Scientist: The target is a bacterial DAC domain-containing protein: MLEIRSQETLIMLLDTLTQVKHLANHDFSGVGLVVYKDIKNIPIFPLHRQNFKINPNGLVSDLLEISSYSSEYHDGFHFISEDFEMSHVAQYFSPPIISNASVDYSKALGGRFMAALFGSYVQGVLLTGVLTRGNGIIIFEHGNTVYSKCWHKI

The starting minibinder is: GKRYKFYIEQIPASDPDLIAVTKAPPVSTKTIGGRILKWYRDEKGAVWVTVFHQKTKEQKNFVFYLEEV

A model of the two together, with the target as the first chain:
């Protein structure tokens, strides 16, 4: 059983990703998210010189906008504080490889999936999450899959 | 020994177990990112959470349970 604080973060991330999934349209490219307690030692680098203007009350709407194929910000990972405020958009996220990680080869593995899995081990990261058409919603906590639901592909 | 996978599942508002457990006051309430979270525990120790979105007035409901793998 997860501790109450871990449950809060999981609930909030799952609620966020399910809302994005529900509202997504044909232009949705997928999304990778990191929820963090402390950004200091997380290995990230911005993919764009100009920052996306974050709307402080619009996490889901911002995610829908930036996850469109037409948005220049759709690549990389987006970073969300434990208060569920987005702080960093479209980051190159380069976690170290975890050689003994438990990998579910039944999933559509790729850069985003592997970065989310390995990234969940990084100090300061609470959860990582991905939403893709191929795998649905997957959430990792320190290498464990704590949520996975795949919907029918179109 | 047995292994367990921890699950969270979204639950519809019409679910009779959700309705029953939310009749009691929540054991914890917290506001995060414009959302009000209320925690409930049933007699079996399962944890139920309602998430109310303050802007849209929509609510989602979740339950935590273990599944043997």
């Amino acid at each position: 059983m997860l501790e109450i604080r871990s449950q809060e973060t999981l609930i909030m991330l799952l609620d966020t990703l399910t809302q994005v999934k529900h509202l997504a349209n044909h232009d949705f490219s997928g999304v990778g998210l990191v929820v963090y307690k402390d950004i200091k030692n997380i290995p990230i680098f911005p993919l764009h010189r100009q920052n996306f203007k974050i709307n402080p009350n619009g996490l889901v709407s911002d995610l829908l906008e930036i996850s469109s194929y037409s948005s220049e910000y759709h690549d990389g990972f987006h970073f969300i504080s434990e208060d569920f405020e987005m702080s960093h958009v479209a980051q190159y996220f380069s976690p170290p490889i975890i050689s003994n990680a438990s990998v579910d080869y039944s999933k559509a593995l790729g850069g985003r999936f592997m970065a989310a899995l390995f990234g969940s081990y990084v100090q300061g990261v609470l959860l990582t999450g991905v939403l893709t058409r191929g795998n649905g919603i997957i959430i990792f906590e320190h290498g464990n899959t704590v949520y996975s639901k795949c919907w029918h592909k179109i | 020994g047995k292994r367990y996978k921890f699950y969270i599942e979204q639950i519809p508002a019409s679910d009779p177990d959700l309705i029953a457990v939310t009749k009691a006051p929540p054991v914890s309430t917290k506001t995060i990112g414009g959302r009000i979270l209320k925690w409930y525990r049933d007699e079996k120790g399962a944890v139920w959470v309602t998430v109310f979105h303050q802007k849209t007035k929509e609510q989602k409901n979740f339950v935590f349970y273990l599944e043997e793998v």

Colleague: All structures and binding changes here are computational predictions, not observations.

Scientist: The first candidate carries p.Leu37Met, where the binder's leucine rests against target Met12. Does it attach better than the start, our initial reference?

Colleague: No, it is predicted to attach less well. Methionine reaches target Ile11 as well as Met12, but binder Arg35 loses its hydrogen bond to target Thr16. The longer chain may disturb its neighbours.

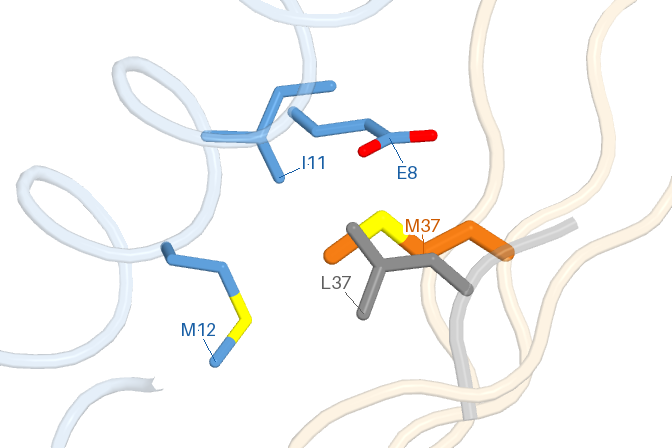
The p.Leu37Met site, with the old side chain gray, the new one orange, and target Glu8, Ile11 and Met12 blue. Each close-up shows one of several predicted models, with close polar atoms joined by dashes; some don't hold up in repeat predictions, and the text doesn't count them.

Scientist: Binder Lys5 has no steady target contact. Any penalty from p.Lys5Ala?

Colleague: None predicted, and no bonus either. Alanine makes no lasting contact, suggesting this position contributes little. Ties leave the reference unchanged.

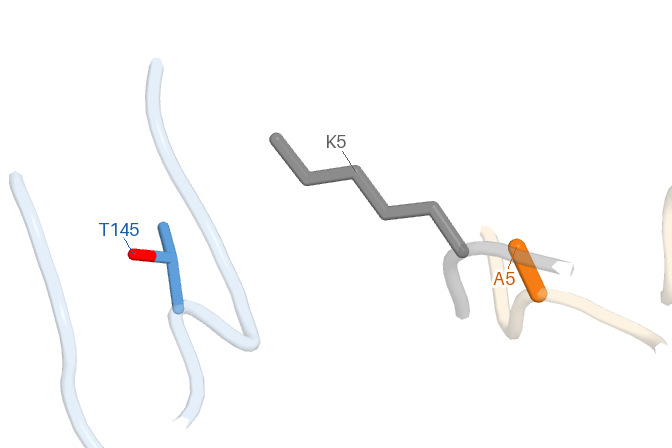
Replacement p.Lys5Ala, shown with target Thr145.

Scientist: Binder Lys30 forms a salt bridge with target Glu8. Is binding lower or higher after p.Lys30Tyr?

Colleague: Far lower, by prediction. The binder cannot be placed reliably, so its new contacts are unknown. Losing the charge pair is a plausible cause.

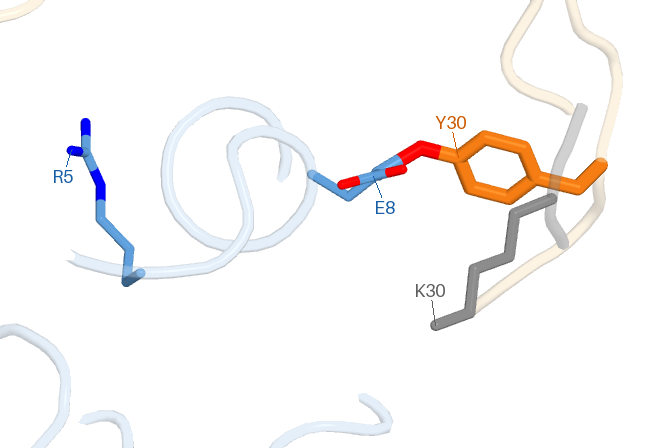
Replacement p.Lys30Tyr, with target Arg5 and Glu8.

Scientist: Binder Trp39 lies against target Glu8. Does p.Trp39Phe give the target a stronger partner?

Colleague: No, an equivalent one in the model. Phenylalanine touches target Ile4 and Glu8, so a smaller ring apparently suffices.

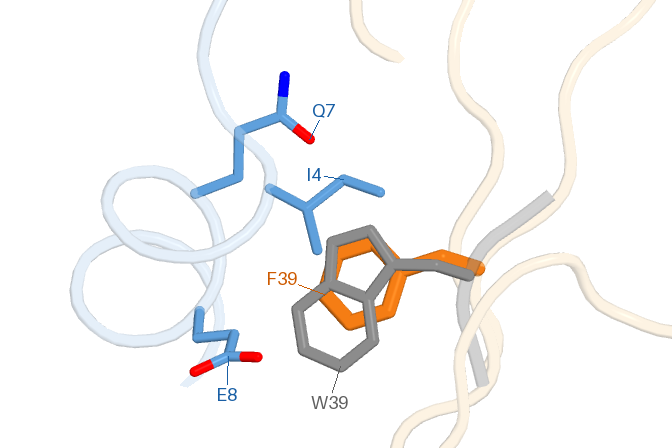
Target Ile4, Gln7 and Glu8 around p.Trp39Phe.

Scientist: And p.Trp39Asn, removing the ring beside target Glu8 altogether? Does the binder attach better?

Colleague: No, predicted attachment is about as before. Asparagine only grazes target Ile4 and Gln7, while binder Phe6 gains contacts with target Leu10 and Val146. Either the ring contributes little or other packing compensates.

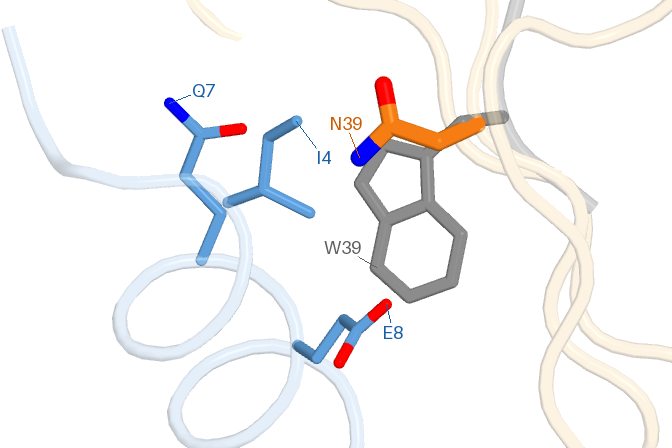
Target Ile4, Gln7 and Glu8 around p.Trp39Asn.

Scientist: Binder Phe62 covers Ile11, Leu14 and Asp15 on a target helix. Does p.Phe62Val carry a penalty?

Colleague: Neither a penalty nor a bonus is computed. Valine keeps only the Ile11 contact, but binder Gln10 now meets target Leu14, perhaps offsetting the loss.

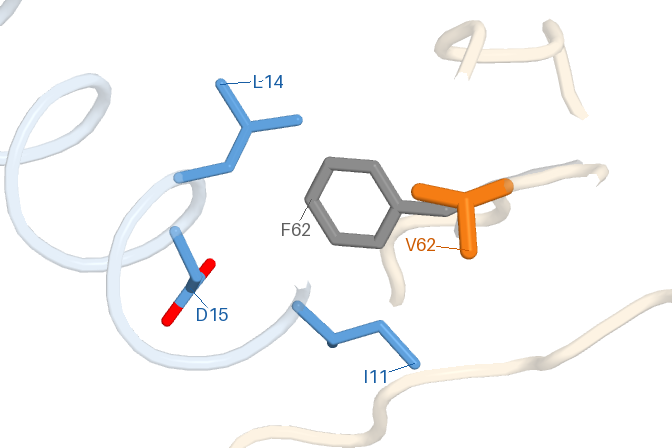
Replacement p.Phe62Val, with target Ile11, Leu14 and Asp15.

Scientist: Is binding lower or higher after p.Phe62Tyr, which adds a hydroxyl to that same ring?

Colleague: Higher, the model predicts, and this becomes the reference. Tyrosine keeps the ring's contacts and hydrogen-bonds to target Asp15. Since valine matches phenylalanine, the gain probably comes from that polar bond rather than bulk.

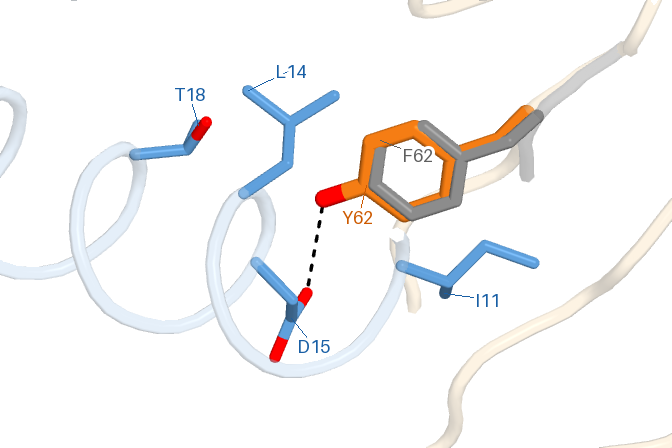
Replacement p.Phe62Tyr, with target Ile11, Leu14, Asp15 and Thr18.

Scientist: Next come p.Gln10His and p.Arg35Ala together. Binder Gln10 brushes target Thr18, while binder Arg35 lies on target Met12, pairs with Asp15 and hydrogen-bonds to Thr16. Is this a stronger partner?

Colleague: No, it is predicted to be weaker. Histidine finds no steady contact, and alanine retains only Met12. Losing arginine's polar bonds is the likely cost, though neither replacement is tested alone.

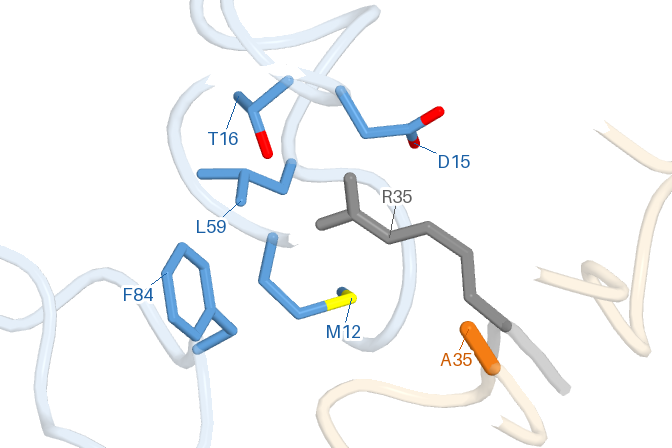
The p.Arg35Ala site, with target Met12, Asp15 and Thr16.

Scientist: Binder Val47, on the fourth strand, hardly reaches target Gln7. Does p.Val47Leu improve attachment?

Colleague: Yes, predicted attachment is far better, making this the reference. Leucine meets target Ile4, and binder Arg41 now touches target Met1 and hydrogen-bonds to the backbone of Leu2. The extra hydrophobic reach may help secure the target's N-terminal end.

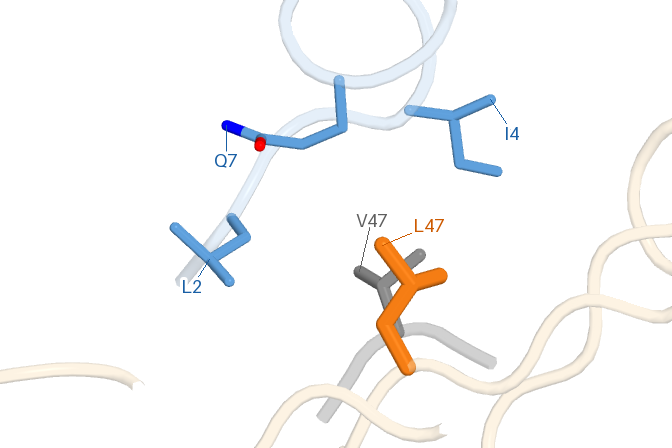
Target Leu2, Ile4 and Gln7 around p.Val47Leu.

Scientist: Binder Arg35 engages target Met12, Asp15 and Thr16, and binder Val49 sits against target Ile11. Any penalty from p.Arg35Lys with p.Val49Leu?

Colleague: Yes, a large predicted penalty, with no trustworthy bound arrangement to explain it. Lysine keeps the charge but may miss arginine's hydrogen bonds, or leucine may crowd the helix. The effects cannot be separated.

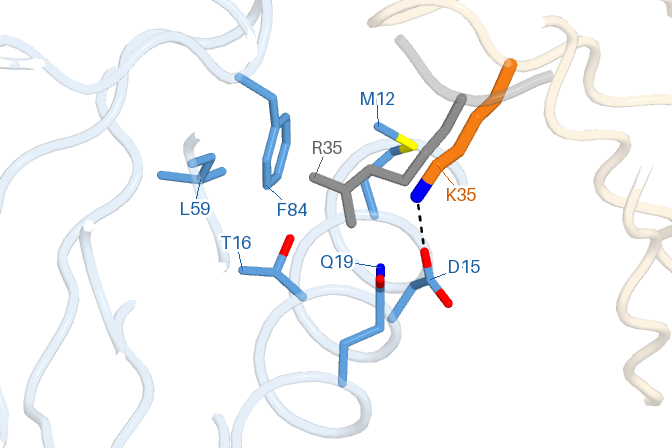
The p.Arg35Lys site, with target Met12, Asp15, Thr16 and Gln19.

Scientist: Binder Ile8 nestles against target Leu10, Leu14 and Tyr147. Does binding fall or rise with p.Ile8Lys?

Colleague: It falls in the model. Lysine holds no steady contact, probably because its charge suits this hydrophobic patch poorly.

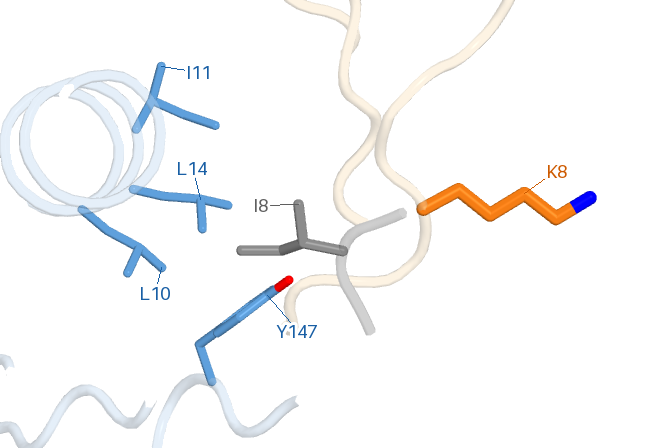
Replacement p.Ile8Lys, with target Leu10, Ile11, Leu14 and Tyr147.

Scientist: In the reference, binder Phe6 touches target Leu2, and binder Lys60 skims target Asp15, Thr18, Gln19 and His22. Do p.Phe6Gln and p.Lys60Arg make a stronger partner?

Colleague: Yes, stronger by prediction, and both enter the reference. Glutamine keeps Leu2 and hydrogen-bonds to target Gln7. Arginine forms a salt bridge with Asp15, lies along Thr18 and Gln19, and hydrogen-bonds to Gln19. Either set of polar contacts, or both, could explain the gain.

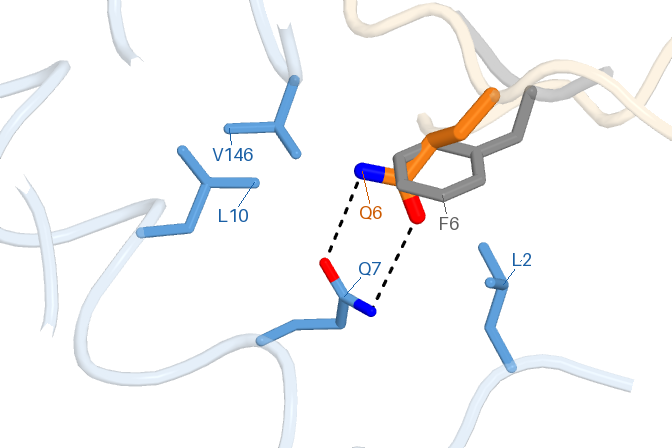
The p.Phe6Gln site, with target Leu2, Gln7, Leu10 and Val146.

Scientist: Binder His53 hydrogen-bonds to target Asp15 and Gln19. Does the binder attach better after p.His53Asp?

Colleague: No, modelled attachment is about the same, so histidine stays. Aspartate scarcely reaches Gln19. Binder Arg60 already engages both target residues, which may make histidine's bonds dispensable.

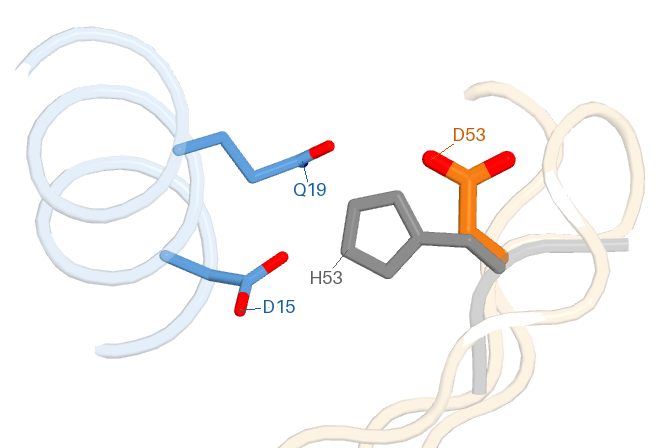
Replacement p.His53Asp, with target Asp15 and Gln19.

Scientist: Binder Leu37 contacts target Met12, and binder Phe64 covers target Leu2, Gln7 and Ile11. Is there a cost to p.Leu37Ser plus p.Phe64Arg?

Colleague: Yes, a computed penalty. Serine loses Met12. Arginine keeps Leu2 and hydrogen-bonds to Gln7 but gives up Ile11, and binder Gln6 loses its own bond to Gln7. Reduced hydrophobic packing at either site could be responsible.

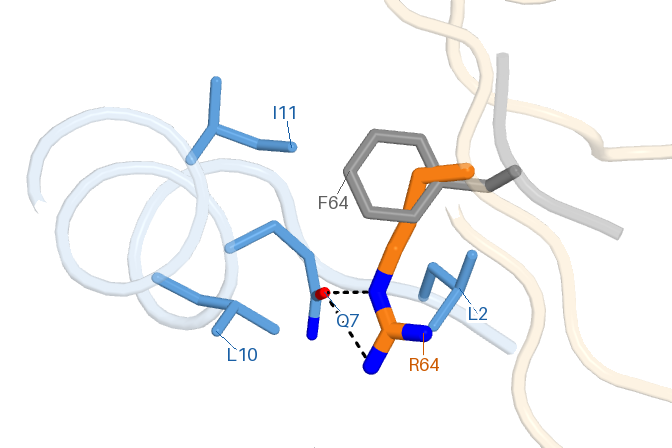
The p.Phe64Arg site, with target Leu2, Gln7, Leu10 and Ile11.

Scientist: Binder Ile32 touches target Met12 and the target loop residue Asp83. Is binding lower or higher after p.Ile32Asn?

Colleague: Predicted binding is far lower. Asparagine still meets Met12, but the binder shifts, and its Lys30 loses the salt bridge to target Glu8. Isoleucine's nonpolar bulk may hold the wider interface in position.

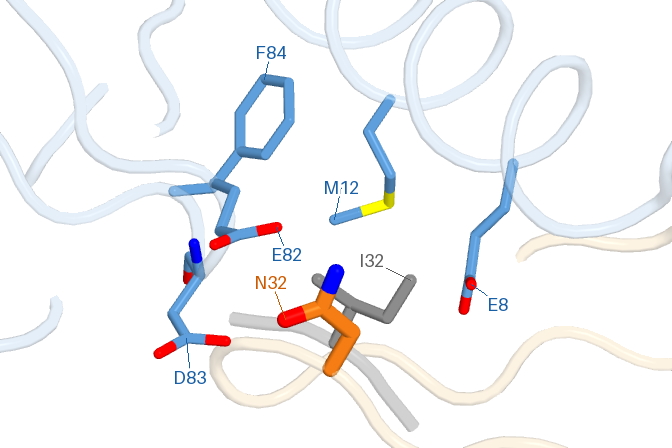
Replacement p.Ile32Asn, with target Glu8, Met12, Asp83 and Phe84.

Scientist: Consider p.Arg35Glu with p.Leu47Ala. The binder's arginine engages target Met12, Asp15 and Thr16, and its leucine meets target Ile4. Is this candidate a stronger partner?

Colleague: No, a weaker one is predicted. Glutamate keeps Met12 but puts a negative charge near Asp15, while alanine merely brushes target Leu2. Repulsion and lost packing may both contribute.

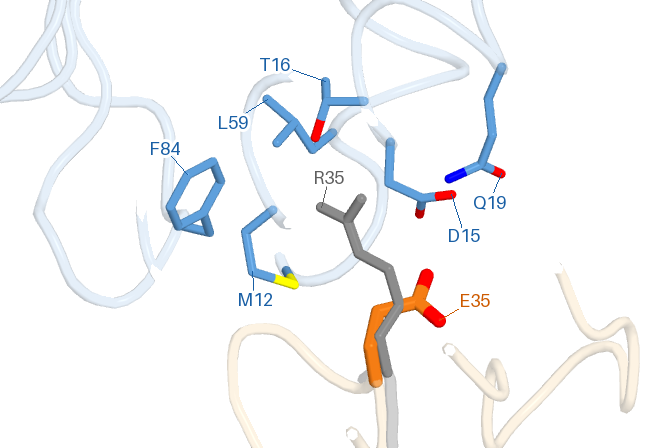
The p.Arg35Glu site, with target Met12, Asp15, Thr16 and Gln19.

Scientist: Which candidate ranks best overall?

Colleague: The one carrying p.Phe6Gln, p.Val47Leu, p.Lys60Arg and p.Phe62Tyr, predicted to bind far better than the start: GKRYKQYIEQIPASDPDLIAVTKAPPVSTKTIGGRILKWYRDEKGALWVTVFHQKTKEQRNYVFYLEEV

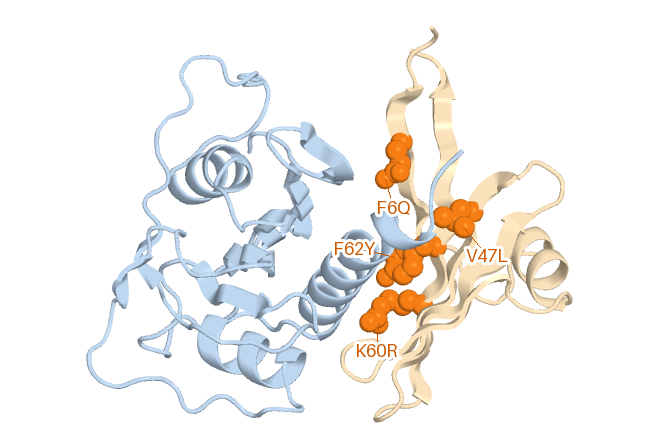
The final complex, with the target pale blue, the binder pale orange and side chains differing from the start as orange spheres.

Scientist: So what does this target want from a binder?

Colleague: The predictions favor a sheet that lays nonpolar side chains along the target's N-terminal helix. That means binder Leu47 on target Ile4, binder Val49 and Phe64 on target Ile11, binder Ile32 and Leu37 on target Met12, and binder Ile8 against target Leu10, Leu14 and Tyr147.

Around that core, they favor positive charges and hydrogen-bond donors: binder Lys30 for target Glu8, binder Arg35, Arg60 and Tyr62 for target Asp15, and binder Gln6 for target Gln7. The preferences at binder positions 6, 35, 49, 60 and 64 rest on paired replacements, so they are less certain. Positions 5, 39 and 53 tolerate the changes tried.

The predictions argue against polar or charged groups on the hydrophobic patches, and against removing the positive partners of target Glu8 and Asp15. Even conservative replacements need checking, as methionine at binder position 37 shows.